Researcher: The target is an antirepressor protein C-terminal domain-containing protein from Eubacteriales. Its site consists mostly of loops, with some strand surface.

The target sequence is: MRNECIELAKHCIGMGKRKPYMRHGRQYYKPYRNYFATAGIGKDYEKCEMLVAAGYAERSGTKNQHGGYTYFLTRAGLNWLGNEIGVLIYDEED

The starting minibinder is: MKLSKKQRRRFRNIAFGSLEAAAEGREPTRRERRLLRRLTRRGAREILRRVARAGAESELAAEAIAFRTAYALAPIYGAALRALR

How do they meet?

Modeller: All structures and binding effects here are computed, not measured. Binder helix 1 lies across the target's aromatic Tyr32, Tyr35 and Phe72, and offers basic side chains to its Glu58, Glu92 and Asp94. Helix 3 covers the target loop from Ser60 to Gln65.

Researcher: Each variant edits the incumbent, the best binder so far. What does Arg9Glu + Phe16Val do?

Modeller: It is predicted to diminish binding sharply, leaving no reliable pose. In helix 1, Arg9 salt-bridges target Asp94, while Phe16 rests against target Tyr32, Arg33 and Tyr35. Glutamate probably brings repulsion, and valine may leave a gap.

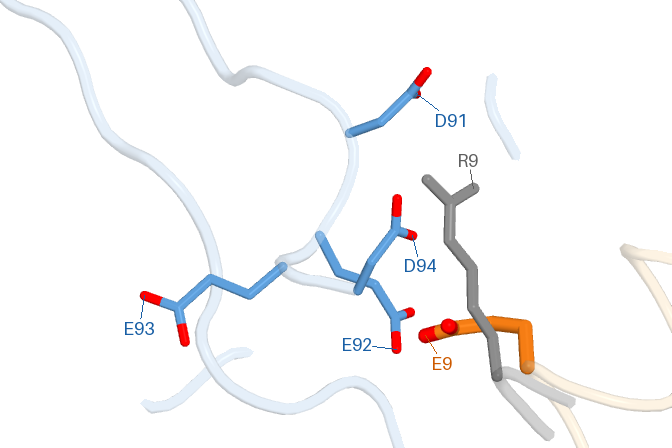
Arg9Glu, old side chain gray and new orange, beside target Asp91 through Asp94 in blue. The close-ups each come from a single predicted structure, whose polar contacts are dashed; the description keeps to bonds found in a majority of the models.

Researcher: And Phe16Met + Ala52Arg?

Modeller: This pair is predicted to boost binding greatly and becomes the incumbent. Met16 keeps the phenylalanine's partners, perhaps fitting them more flexibly, though binder Glu20 stops packing against target Tyr35. Position 52, in helix 2, has no lasting contact before or after. The contacts don't explain the gain.

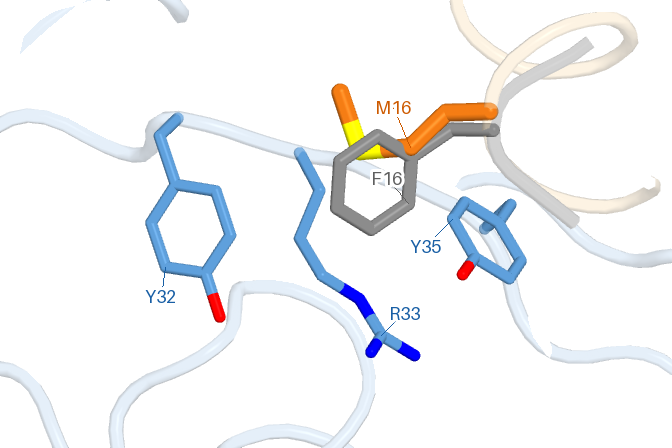
Phe16Met beside target Tyr32, Arg33 and Tyr35.

Researcher: What about Met16Arg + Glu27Gly?

Modeller: Predicted binding diminishes steeply, and the binder's placement becomes uncertain. Arginine would put positive charge beside target Arg33, where methionine packs. Glu27 has no stable target partner in the incumbent, but glycine could loosen its loop.

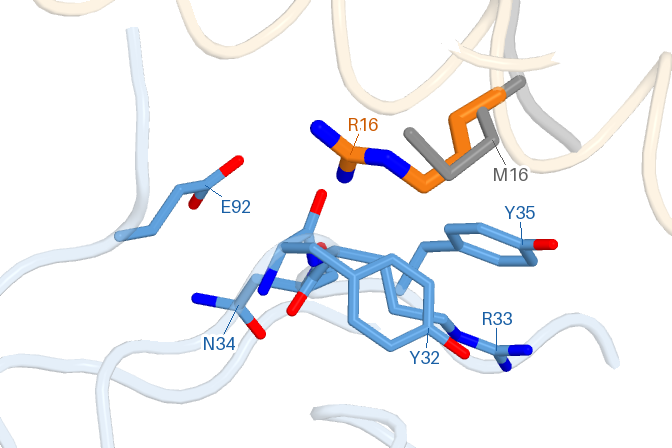
Met16Arg near target Tyr32, Arg33 and Tyr35.

Researcher: How does Asn13Gln + Glu27Pro fare?

Modeller: It is expected to diminish binding greatly, with no dependable pose. Asn13, in helix 1, hydrogen-bonds to target Glu92 and the backbone of target Asn34. A longer amide might disturb those bonds, or proline might distort the binder loop.

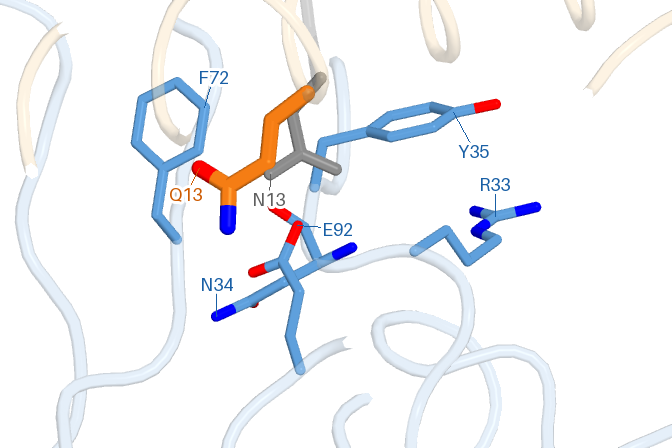
Asn13Gln among target Asn34, Phe72 and Glu92.

Researcher: Take Lys6Gln + Arg10His + Ile14Met + Phe67Tyr.

Modeller: Together they strongly diminish predicted binding, and no clear complex emerges. Lys6 and Arg10 in helix 1 both salt-bridge target Glu58, so losing their charges is a plausible cause. Phe67 in helix 3 also gains a hydroxyl near target Ser60, Asn64 and Thr70, while Ile14 has no consistent contact to lose.

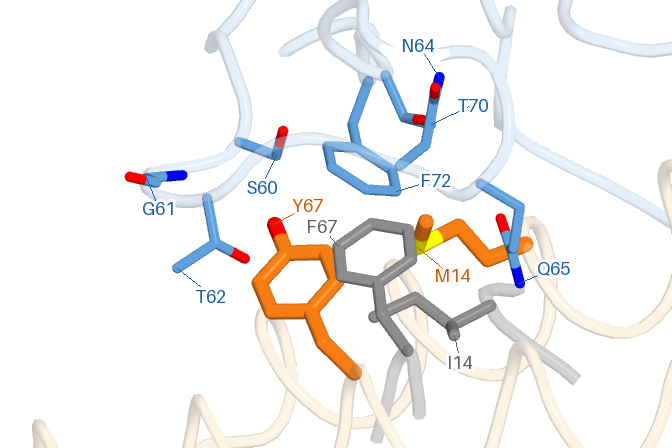
Phe67Tyr + Ile14Met with target Ser60, Asn64, Thr70 and Phe72.

Researcher: What of Lys5Arg + Asn13Gln + Arg26Ala + Tyr71Asp?

Modeller: A large boost in binding is predicted, and all four edits carry forward. Gln13 gives up the backbone bond to target Asn34, but keeps the Glu92 bond and packs against target Phe72, as binder Ile14 now does. Arg5 loses lysine's bridge to target Asp94, loop residue Ala26 grazes target Lys17, and Asp71 still meets target Gln65. No edit earns sole credit, but glutamine's acceptance here casts suspicion on the earlier proline.

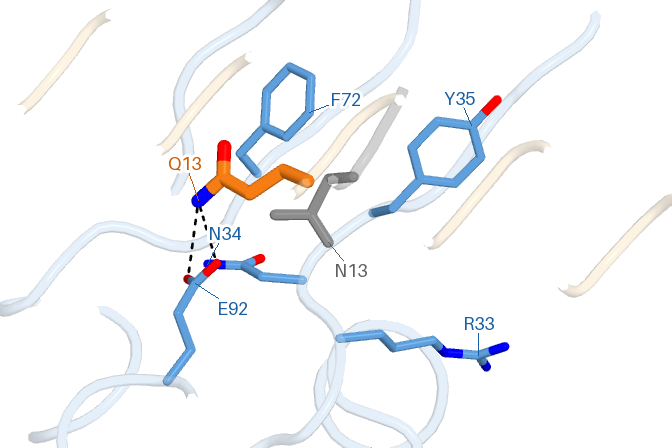
Asn13Gln with target Asn34, Tyr35, Phe72 and Glu92.

Researcher: And Arg42Glu + Ala64Ser?

Modeller: That variant is predicted to diminish binding substantially. Position 42 in helix 2 has no steady partner either way, and position 64 in helix 3 still only brushes target Thr62. Binder Arg12 loses its contacts with target Glu93 and Asp94, suggesting an indirect effect.

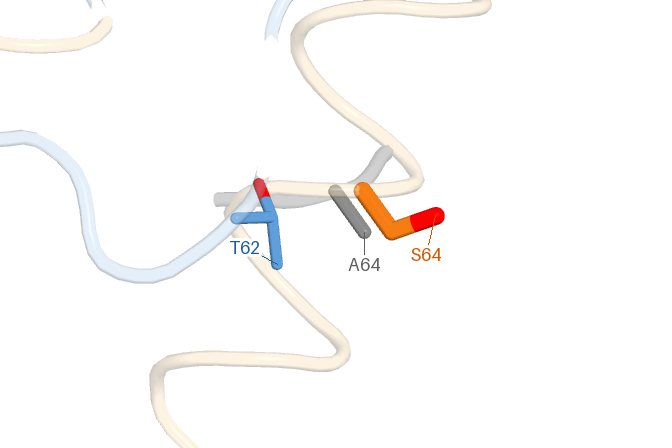
Ala64Ser beside target Thr62.

Researcher: What happens with Arg10Phe + Met16Ser + Glu20Leu + Asp71Glu?

Modeller: Modelled binding diminishes severely, without a trustworthy pose. The edits remove the charges that pair Arg10 with target Glu58, and Glu20 with target Lys17 and Arg33. Serine also offers target Tyr32 less surface than methionine. These losses plausibly outweigh lengthening the acid at 71.

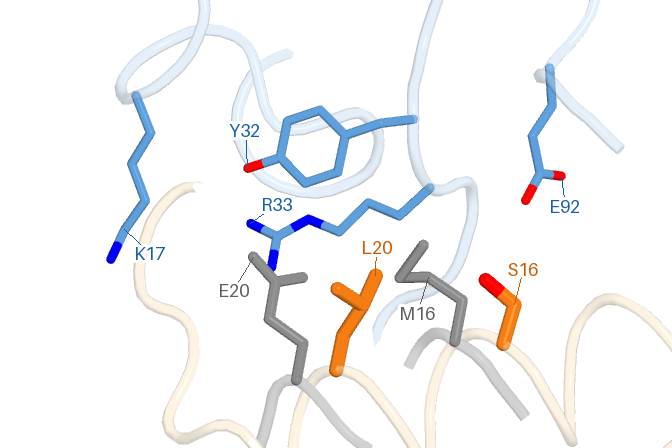
Glu20Leu + Met16Ser near target Lys17, Tyr32 and Arg33.

Researcher: Consider Arg9Glu + Ile14Met.

Modeller: This is predicted to diminish binding greatly, leaving the docking unresolved. Arg9 lies against target Glu92, which would probably repel glutamate, and methionine may fit target Phe72 less well than Ile14. Neither edit is tested alone.

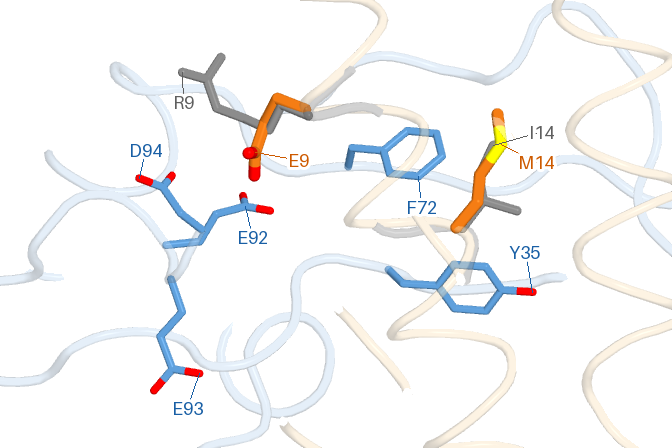
Arg9Glu + Ile14Met with target Phe72, Glu92 and Asp94.

Researcher: How about Lys6Asn + Gln13Tyr?

Modeller: Binding is expected to diminish sharply, with no settled pose. Asparagine cannot replace Lys6's salt bridge to target Glu58, and tyrosine may crowd the space Gln13 occupies between target Asn34, Phe72 and Glu92.

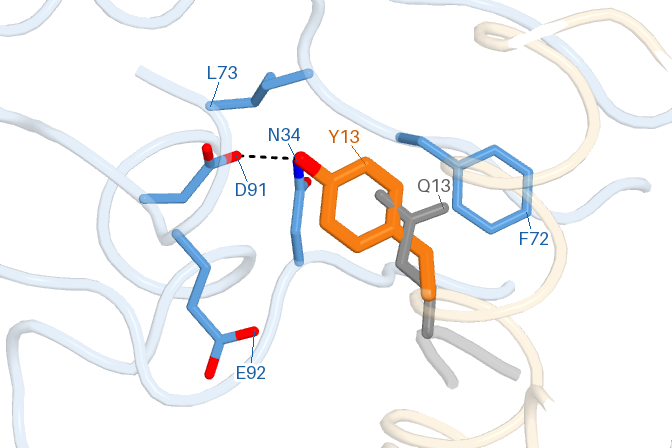
Gln13Tyr among target Asn34, Phe72 and Glu92.

Researcher: And Gly17His + Asp71Tyr?

Modeller: They greatly diminish computed binding, and the arrangement becomes uncertain. Gly17 in helix 1 just reaches target Tyr35, where a ring may not fit. Tyrosine at 71 already meets target Gln65 in earlier incumbents, so histidine seems the likelier cause.

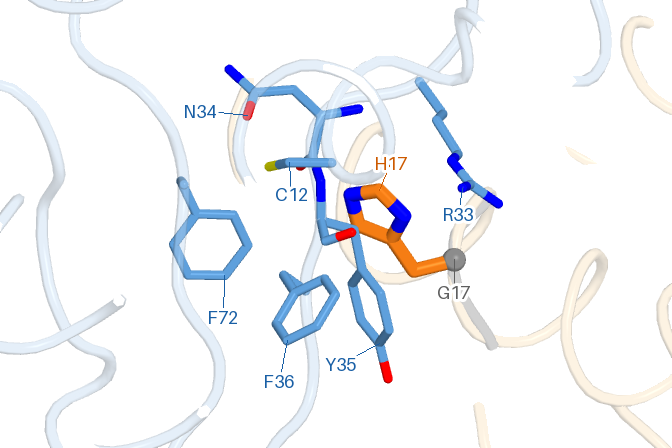
Gly17His near target Asn34, Tyr35 and Phe36.

Researcher: What does Arg10Leu + Leu36Val do?

Modeller: It is predicted to diminish binding heavily and gives no credible complex. Leucine might still cover target Phe72, but cannot pair with Glu58 as arginine does. In helix 2, valine may fall short of target Tyr32, which Leu36 touches.

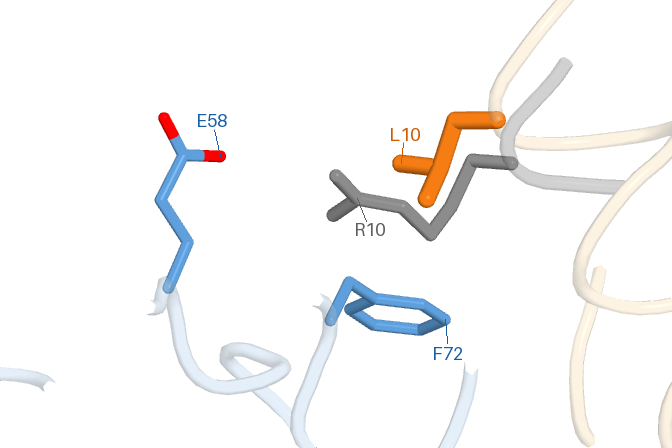
Arg10Leu beside target Glu58 and Phe72.

Researcher: What about Gln13Ile + Ala26Tyr?

Modeller: The prediction is much diminished binding, with no firm placement. Isoleucine cannot make Gln13's hydrogen bond to target Glu92, and tyrosine adds bulk where Ala26 skims target Lys17. Either could matter.

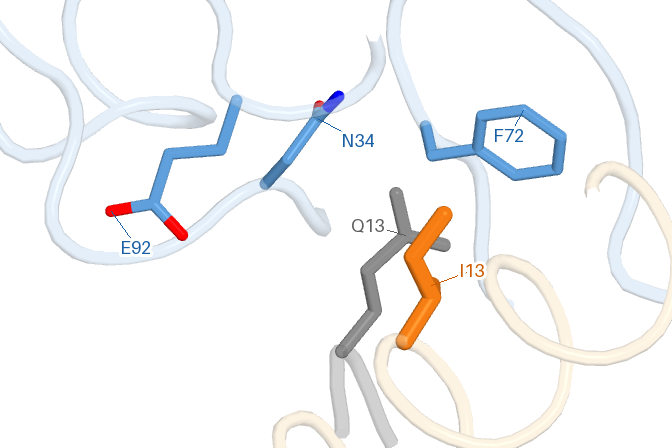
Gln13Ile with target Asn34, Phe72 and Glu92.

Researcher: How does Ile14Ala + Phe67His compare?

Modeller: Predicted binding diminishes greatly, and the pose is indeterminate. Ile14 covers target Phe72, while Phe67 sits against target Ser60 and Thr70. A smaller side chain and a more polar ring probably weaken packing from both helices.

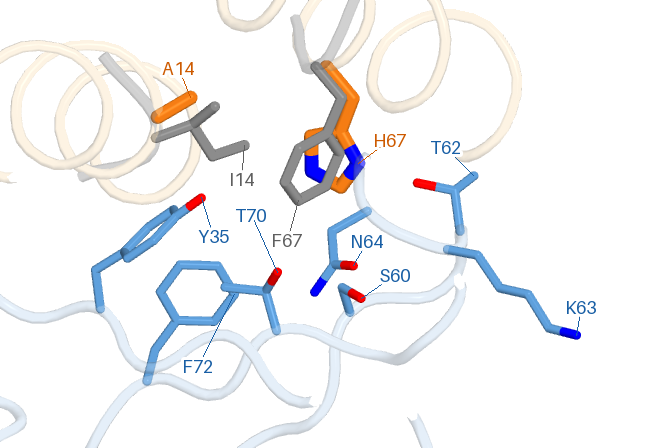
Ile14Ala + Phe67His near target Ser60, Thr70 and Phe72.

Researcher: And Ile14Val + Pro28Arg + Leu36Ile + Arg37Lys?

Modeller: These are expected to diminish binding strongly, without a convincing pose. Arginine replaces a loop proline resting on target Lys17, possibly causing repulsion. The edits at 14, 36 and 37 preserve chemical character but alter shape or reach at target Phe72, Tyr32 and Glu93, respectively.

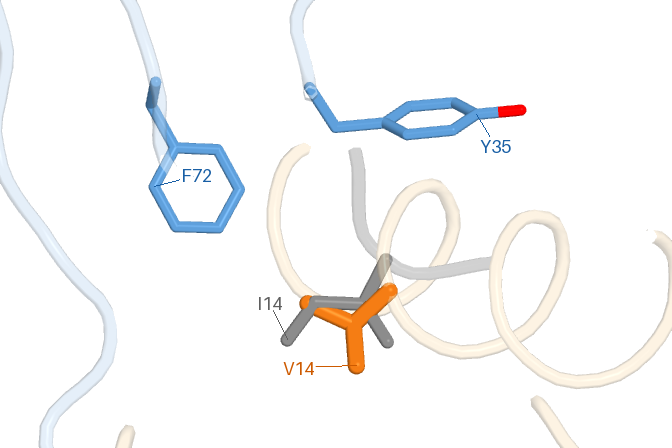
Ile14Val beside target Tyr35 and Phe72.

Researcher: What follows from Glu27Gln + Arg37His?

Modeller: Binding is predicted to diminish greatly. Arg37 in helix 2 salt-bridges target Glu93, whereas histidine merely grazes target Tyr32. Binder Arg9 picks up Glu93, but binder Arg12 loses both it and Asp94. Position 27 still brushes target Lys17, so disruption around the target's acidic tail seems the likelier explanation.

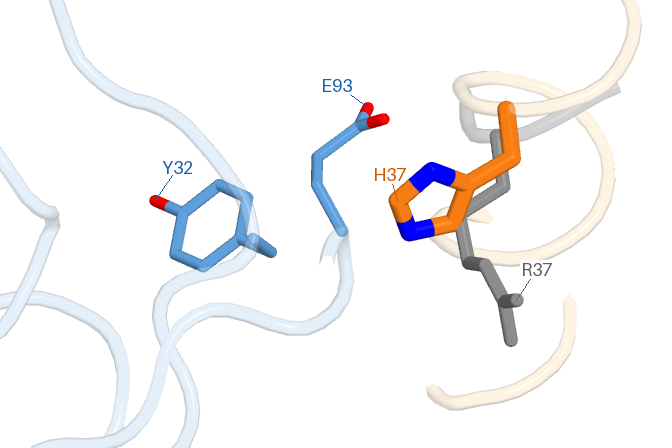
Arg37His with target Tyr32 and Glu93.

Researcher: And Ala21Ser + Ala64Ser?

Modeller: The pair is predicted to boost binding and is kept. Ser21 in helix 1 lightly touches target Gln65 and His66, where alanine has no steady contact, and position 64 still skims target Thr62. Binder Arg9 gains bridges to target Glu92 and Asp94, while binder Arg12 and Gln13 lose hydrogen bonds to that tail. Ala64Ser appears in both a gain and a loss, so its own contribution is unclear.

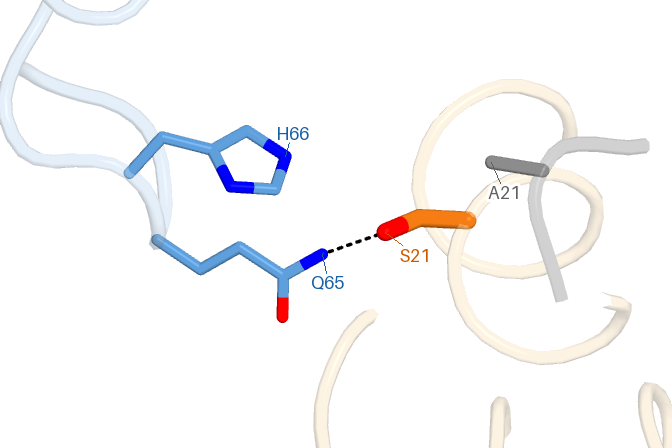
Ala21Ser beside target Gln65 and His66.

Researcher: Which design is best overall?

Modeller: The one carrying Lys5Arg + Asn13Gln + Phe16Met + Ala21Ser + Arg26Ala + Ala52Arg + Ala64Ser + Tyr71Asp, which together are predicted to boost binding greatly over the start, with a confidently modelled interface.

Its sequence is: MKLSRKQRRRFRQIAMGSLESAAEGAEPTRRERRLLRRLTRRGAREILRRVRRAGAESELAAESIAFRTADALAPIYGAALRALR

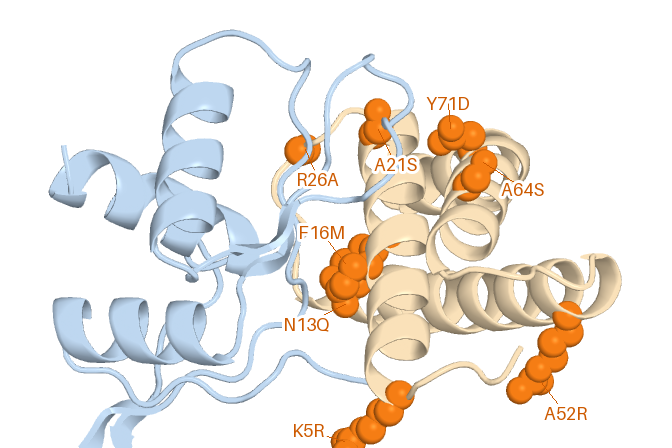
The final complex, target pale blue and binder pale orange, with side chains changed from the start as orange spheres.

Researcher: So what does this target want?

Modeller: The predictions favor basic binder residues facing its acids: Lys6 and Arg10 at Glu58, and Arg9, Arg12 and Arg37 along the tail. They favor hydrophobic packing from Ile14 on target Phe72, Met16 and Leu36 on target Tyr32, and Phe67 on target Ser60 and Thr70. Polar contacts come from an amide at 13, Glu20 opposite target Arg33, and the unedited Glu63 bonding to target Gly61 and Thr62.

Because the edits come in groups, individual preferences remain inferences. The predictions nevertheless argue against acid at 9, arginine or small residues at 16, bulk at 17, and removing the charges at 6, 10, 20 or 37.